The target is UPF0235 protein JD78_03286 from Actinomycetes.

Target sequence: MRITIRVRPGAGRTAVGGEHDGALLVRVSARAVDGKATEAALAAVAGAFGVRRSAVTLVTGATSRTKVVEVDGGTDALLGDLLGR

Starting nanobody, numbered sequentially along the chain: QVQLVESGGGMVQPGGSLRLSCAASGFTFDFYFMSWVRRAPGKGPEWVSVISNWGNRTSYADSVEGRFTISRDNAKNTLYLQMNSLKPEDTALYYCAREVDSKPYEYDYWGQGTQVTVSS

Predicted starting complex, target first:
């Protein structure tokens, strides 16, 4: 399934949950200036959905905090639960 | 460089318990599914259990379900296997294994193993 995420780098801890303008909020501890925030965000999405890292691929937004990702094995029920946090 | 170091094995009587640990280093631990795999004397590897990146999904071989519990502490880069109600057929060398990124149940790195011996 394709989902829109909003990445917040430099958080005190990694967390996935809540929404920002319909996008799933993804907090990562990696800072944007380190160039690692995108990989950390994709791995966090994989962790939150309980899928393997390779099941999450970036579709758009390589240089944007708002990204579209493909989540193989994601469900609307899991997404709804995460968005409601 | 990737390292996986198992510990916690030993000799125990039937019905006993052991807790195995696996210290991981050299990679981002919470990016990977992790498994316990065991090798009984004279036999090939047998998958025991798998745990997802964040520990929110687990699965067990039928032979150990209800007796073994896999867990992980991603803050400590450590994988665990709690083994209860041990039986002689659980005697094996137990390995911590990292799953290949794109291929479920295929492993690219293994520890040296920790020996579990269950006998009266």

All structures and effects described here come from computation, not from laboratory measurement.

## Step 1: Position 53

The first replacement is N to M at position 53, in the binder's CDR2 loop. Against the target, this variant is predicted to perform better than the starting design, and it becomes the baseline.

N53 only grazes target A43, A46, G47 and V51, whereas M53 settles against A46. A nonpolar side chain plausibly suits this patch better than an amide does. The gain comes even though binder F31, W54 and D101 lose contacts with target A43, V16 and S54, respectively.

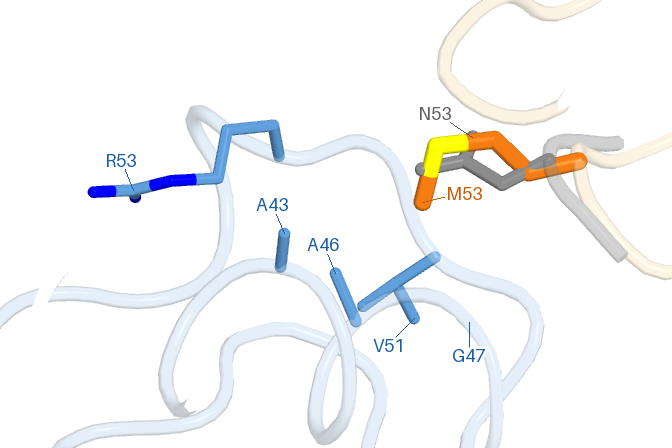
N to M at position 53, with the old side chain in gray, the new one in orange, and target A43, A46, G47, V51 and R53 in blue. The close-ups each come from a single predicted structure, whose polar contacts are dashed; the description keeps to bonds found in a majority of the models.

## Step 2: Position 54

Next comes W to I at position 54. The modelled complex binds far less tightly than the baseline, so W54 stays.

The tryptophan lies across target T14, A44, G47 and A48. With isoleucine, the binder cannot be placed reliably. A compact, branched side chain probably cannot cover these small residues as a broad ring does.

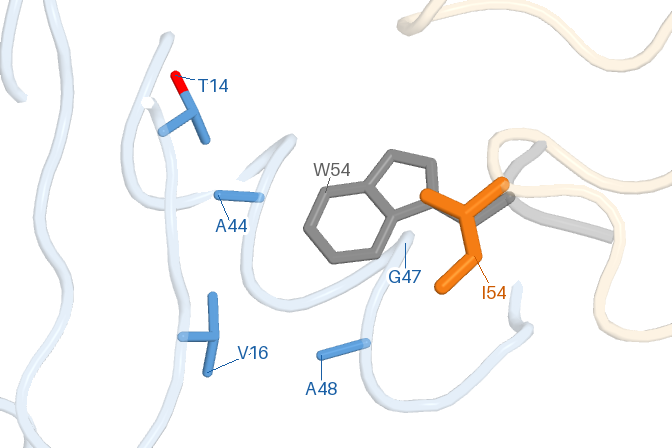
W to I at position 54, beside target T14, V16, A44, G47 and A48.

## Step 3: Position 57

With R to M at position 57, the binder is predicted to hold the target less tightly, and the replacement is dropped.

R57 hydrogen-bonds to the backbone of target F49 and G73 and rests against G50. The variant has no dependable pose. Methionine is long too, but its side chain cannot donate hydrogen bonds, which may explain the loss.

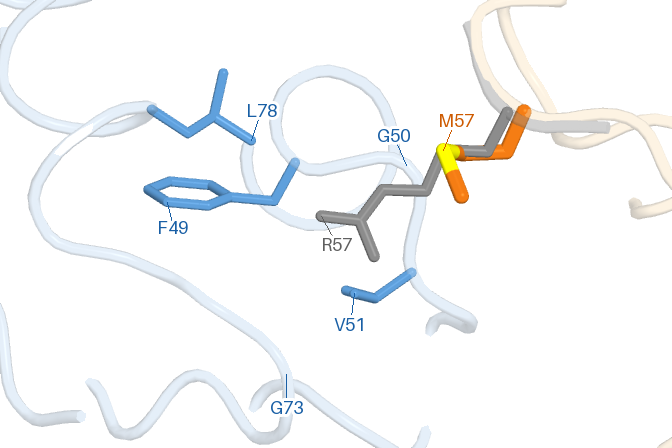
R to M at position 57, near target F49, G50 and G73.

## Step 4: Position 31

In CDR1, the replacement is F to W at position 31. Of the baseline and this variant, the better predicted binder is the variant, which is carried forward.

F31 just brushes target A43, while W31 presses against both E39 and A43. Binder M53 also picks up target G47. The larger ring seems to reach more of this helix.

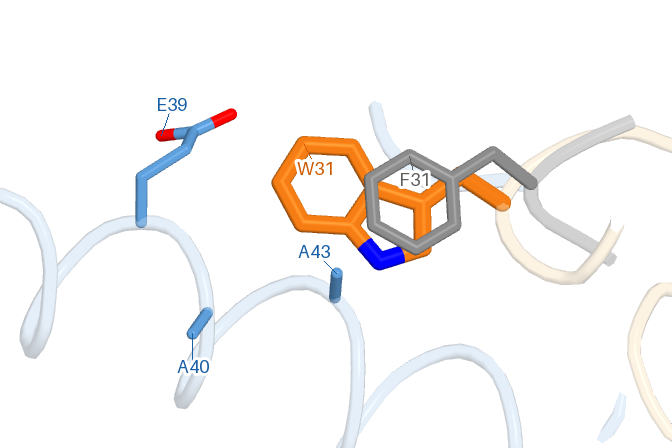
F to W at position 31, alongside target E39, A40 and A43.

## Step 5: Position 101

The variant with D to G at position 101, in CDR3, is predicted to perform on par with the baseline, which keeps D101.

The aspartate hydrogen-bonds to the backbone of target S54. Glycine bonds to S54 through its own backbone, so one polar link may simply stand in for another.

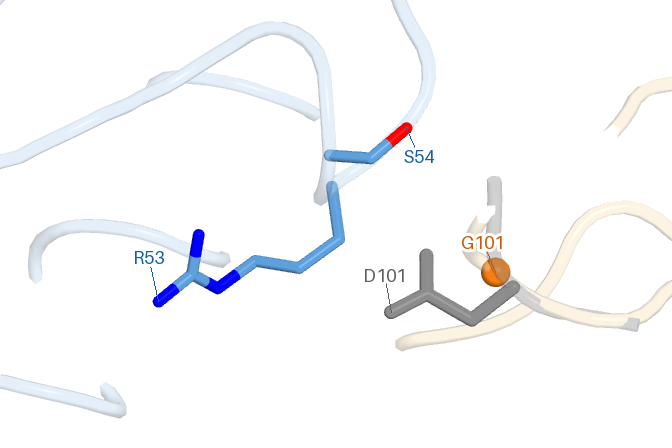
D to G at position 101, with target R53 and S54.

## Step 6: Positions 31 and 104

This step pairs W to L at position 31 with P to G at position 104. The modelled complex binds more tightly than the baseline, and both replacements are kept.

The contacts do not explain the gain. W31 sat against target E39 and A43, but L31 only skims A43. P104 leaned on target R52, but G104 has no lasting partner. Binder M53 also loses target G47. This step alone cannot say which replacement helps.

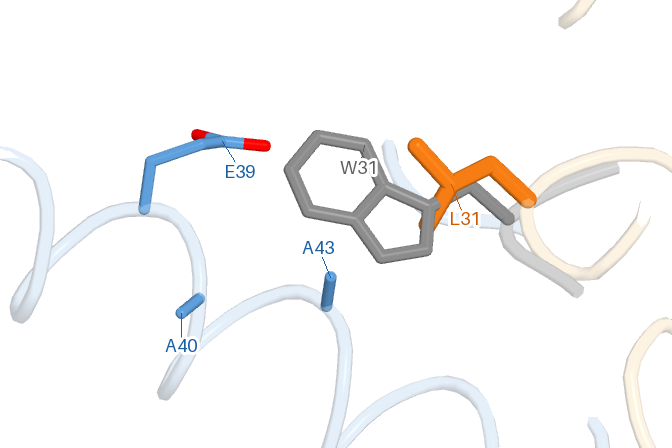
W to L at position 31, near target E39, A40 and A43.

## Step 7: Position 104

With G to P at position 104, the binder is expected to hold the target about as tightly. The baseline keeps G104.

Proline restores the contact with target R52 that glycine lacks, apparently to little effect. This suggests that the previous gain owes more to L31 than to G104.

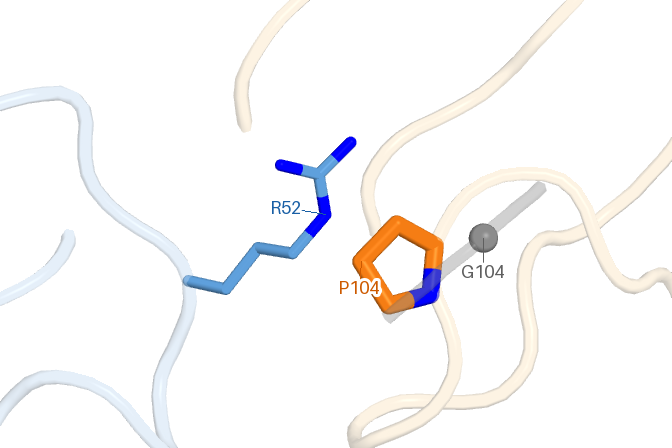
G to P at position 104 beside target R52, with the old binder laid onto the new pose.

## Step 8: Positions 31 and 56

Here L to I at position 31 comes with N to H at position 56. Of the two designs, the better predicted binder is by far the baseline, which stands.

I31 grazes target A43 just as L31 does. N56 hydrogen-bonds to the backbone of target G47 and A48, while H56 keeps only the A48 bond and rests against that residue. Binder M53 gains contacts with target G47, R52 and R53. The bulkier histidine may fit the backbone poorly, though isoleucine could share the blame.

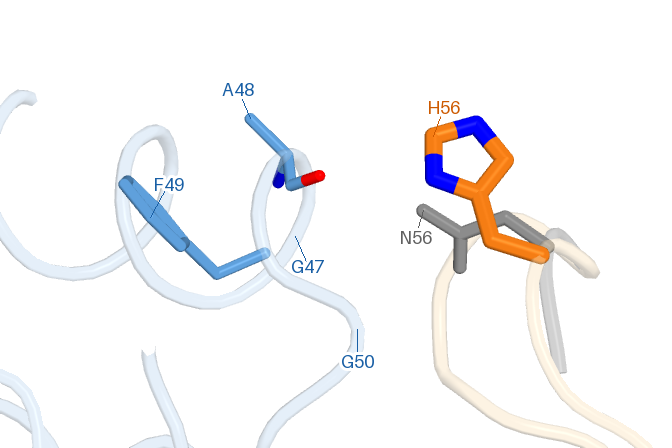
N to H at position 56, along target G47, A48, F49 and G50.

## Step 9: Positions 54 and 56

A variant combining W to K at position 54 with N to S at position 56 is predicted to perform far worse than the baseline and is set aside.

No reliable bound arrangement emerges. Lysine lacks the flat face that W54 lays on target T14, A44, G47 and A48, and serine may be too short to reproduce the two bonds that N56 makes to the target backbone. Either change could be responsible.

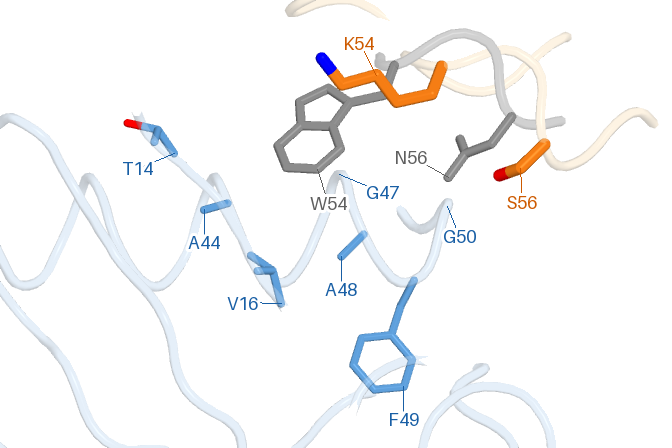
W to K at position 54 and N to S at position 56, with target T14, V16, A44 and G47 through G50.

## Step 10: Position 54

The replacement is W to G at position 54. The modelled complex binds much less tightly, leaving the baseline unchanged.

Glycine removes the whole side chain that spans target T14 and the helix at A44, G47 and A48, and the binder's placement becomes uncertain. Extra flexibility in CDR2 may add to the cost.

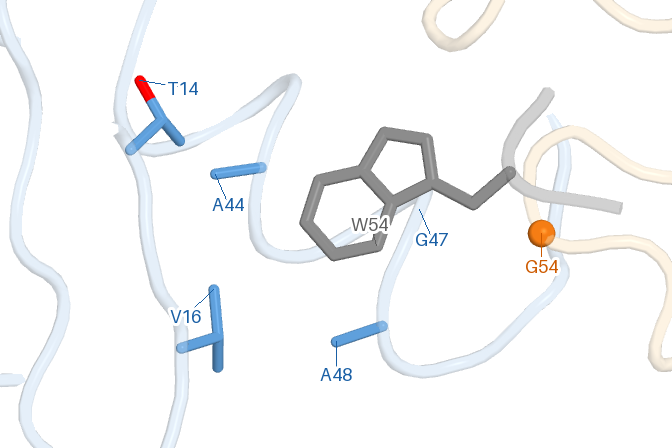
W to G at position 54, facing target T14, V16, A44, G47 and A48.

## Step 11: Position 54

With W to Q at position 54, the binder is predicted to hold the target far less tightly, so tryptophan remains.

The contacts of W54 again give way to an unsettled pose. Glutamine offers some length, but its polar amide is probably a poor substitute for a large aromatic ring on this mostly nonpolar surface.

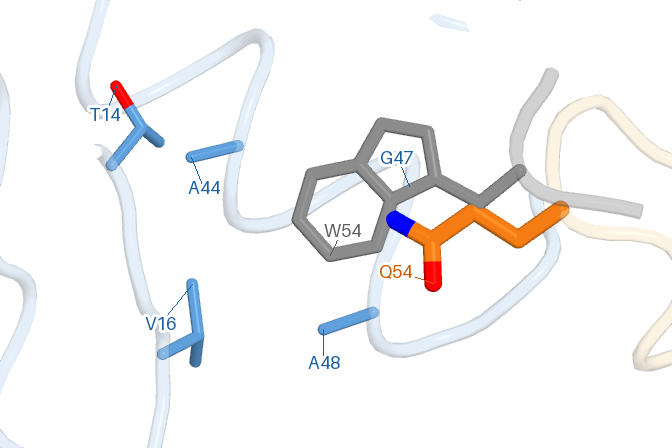
W to Q at position 54, among target T14, V16, A44, G47 and A48.

## Step 12: Positions 31 and 53

This step joins L to W at position 31 with M to L at position 53. Between baseline and variant, the better predicted binder is the variant, and it becomes the new baseline.

Where L31 hardly reaches target A43, W31 lies against E39, A43 and R53 and hydrogen-bonds to R53 through its own backbone. Binder L53 keeps methionine's contact with target A46 and adds G47. Binder D101 now also rests on target R53 and bonds to its backbone.

Since leucine seemed preferable at position 31 earlier, the value of tryptophan may depend on its neighbours. Neither replacement can take the credit alone.

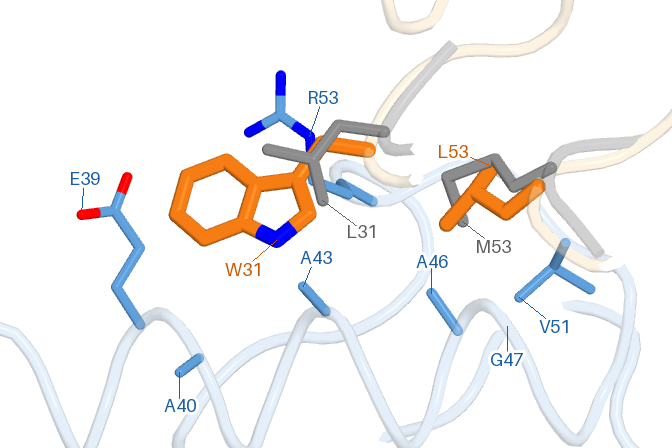
L to W at position 31 and M to L at position 53, with target E39, A43, A46, G47 and R53.

## Step 13: Position 101

Against the target, the variant with D to E at position 101 is predicted to perform worse than the baseline, and it is not kept.

D101 hydrogen-bonds to the backbone of target R53 and S54. E101 still lies against R53 and forms a salt bridge with it, but both backbone bonds disappear. The charge is the same, so the extra carbon probably moves the carboxylate out of position for those bonds.

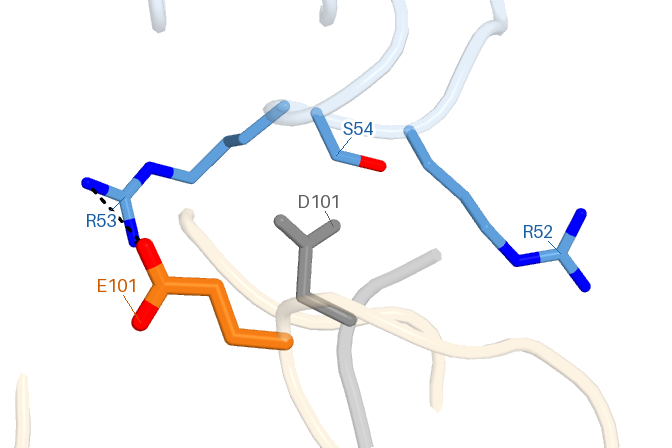
D to E at position 101, beside target R52, R53 and S54.

## Step 14: Position 102

Next is S to K at position 102. The modelled complex binds about as tightly as the baseline, which retains S102.

Both side chains make only glancing contact with target S54. The position seems to sit at the rim of the interface, where added length and charge matter little.

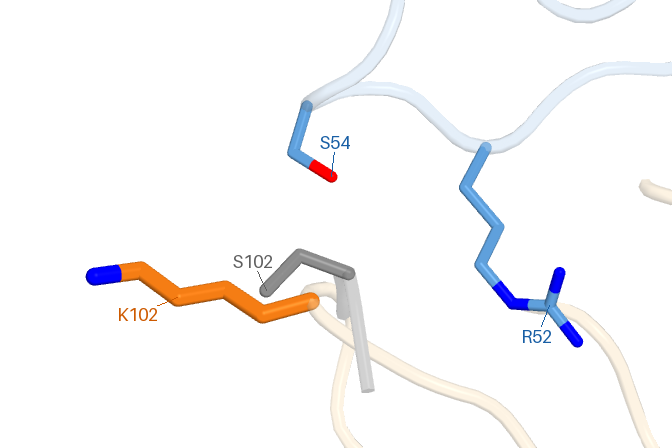
S to K at position 102, near target R52 and S54.

## Step 15: Positions 56 and 101

With N to S at position 56 and D to R at position 101, the binder is expected to hold the target far less tightly. Neither replacement is kept.

N56 and D101 bond to the target backbone at G47 and A48 and at R53 and S54, respectively. The variant has no trustworthy pose. Arginine could be repelled by target R52 and R53, but its effect cannot be separated from that of serine.

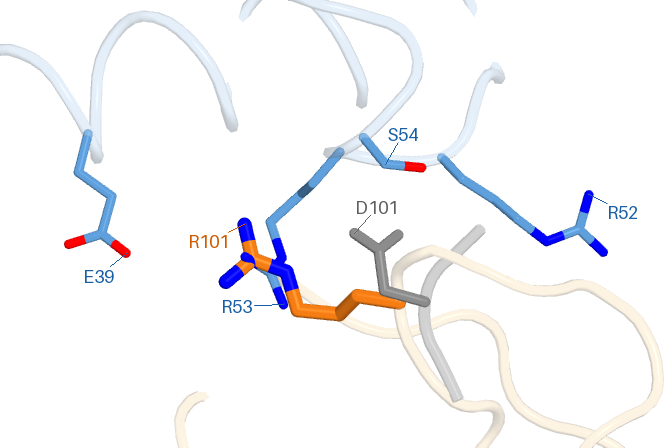
D to R at position 101 near target E39, R52, R53 and S54, with the variant laid onto the earlier design's pose.

## Step 16: Position 57

The replacement is R to K at position 57. Neither the baseline nor the variant is clearly the better predicted binder, so R57 stays.

Like arginine, lysine hydrogen-bonds to the backbone of target F49 and lies against G50. Taken with the methionine result, this suggests that the position needs a long, positively charged hydrogen-bond donor.

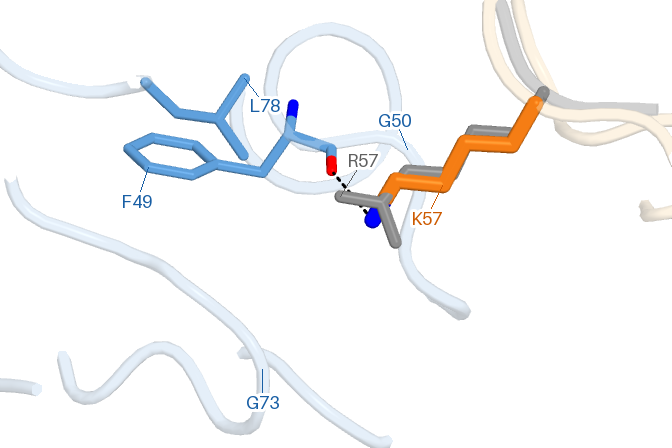
R to K at position 57, with target F49, G50, G73 and L78.

## Step 17: Positions 54 and 56

The variant carrying W to A at position 54 and N to I at position 56 is predicted to perform far worse than the baseline and is discarded.

Its position on the target is unresolved. Alanine is probably too small to cover target T14, V16, A44, G47 and A48 as W54 does, and isoleucine has no amide to bond with the target backbone. Their separate costs are unknown.

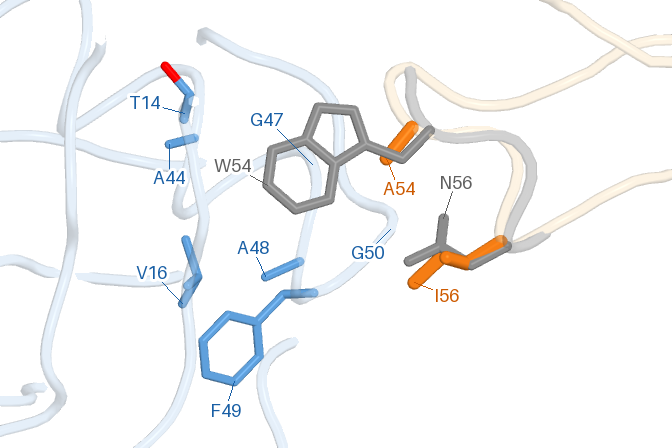
W to A at position 54 and N to I at position 56, beside target T14, V16, A44 and G47 through G50.

## Step 18: Positions 31 and 52

Here W to D at position 31 accompanies S to N at position 52. The modelled complex binds far less tightly, and the baseline holds.

W31 rests on target E39, A43 and R53, and S52 on target G50, but the variant cannot be positioned with confidence. Aspartate gives up the ring and may repel E39, while asparagine may crowd G50. Either or both could matter.

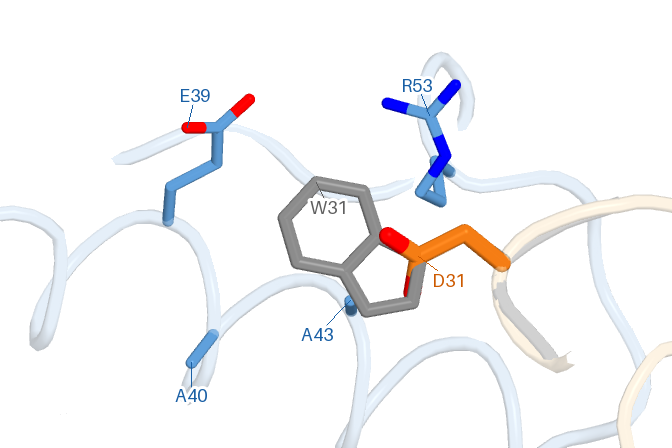
W to D at position 31 near target E39, A40, A43 and R53, with the variant laid onto the earlier design's pose.

## What this target wants

The best design overall comes from step 12. It differs from the start by F to W at position 31, N to L at position 53 and P to G at position 104. It is predicted to bind far better than the start, with moderate confidence in the modelled interface.

Final sequence: QVQLVESGGGMVQPGGSLRLSCAASGFTFDWYFMSWVRRAPGKGPEWVSVISLWGNRTSYADSVEGRFTISRDNAKNTLYLQMNSLKPEDTALYYCAREVDSKGYEYDYWGQGTQVTVSS

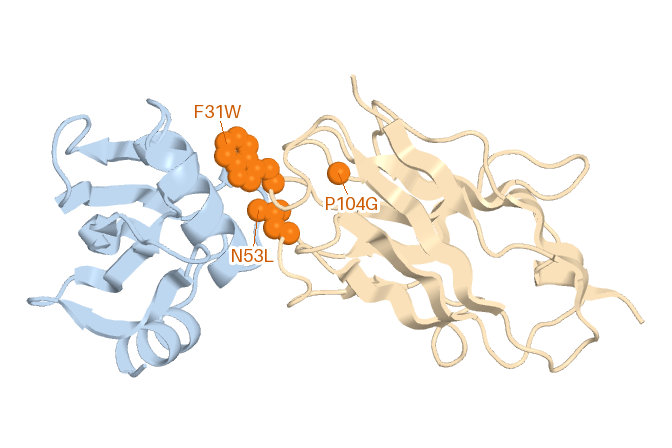
The whole final complex, with the target in pale blue, the binder in pale orange and the side chains that differ from the start as orange spheres.

The predictions favor nonpolar cover for the target helix around A43 to A48. The clearest preference is tryptophan at binder position 54, where isoleucine, glycine and glutamine each cause a large predicted loss. Position 53 suits leucine or methionine. Position 31 takes tryptophan or leucine, apparently depending on context.

Around that core, they favor side chains that hydrogen-bond to the target backbone: arginine or lysine at binder position 57, aspartate over glutamate at 101 (though glycine is tolerated in an earlier baseline), and probably asparagine at 56, which is never replaced alone. Binder F33 lies against target V51 and R52, and binder E99 forms a salt bridge with R52, but neither is varied. Binder positions 102 and 104 look permissive.

The changes to avoid are removing W54, taking the hydrogen-bond donor from position 57 and trading the backbone bonds of D101 for a salt bridge. On the weaker evidence of paired replacements, the predictions also discourage replacing N56, enlarging S52, or placing a negative charge at binder position 31 or a positive one at 101.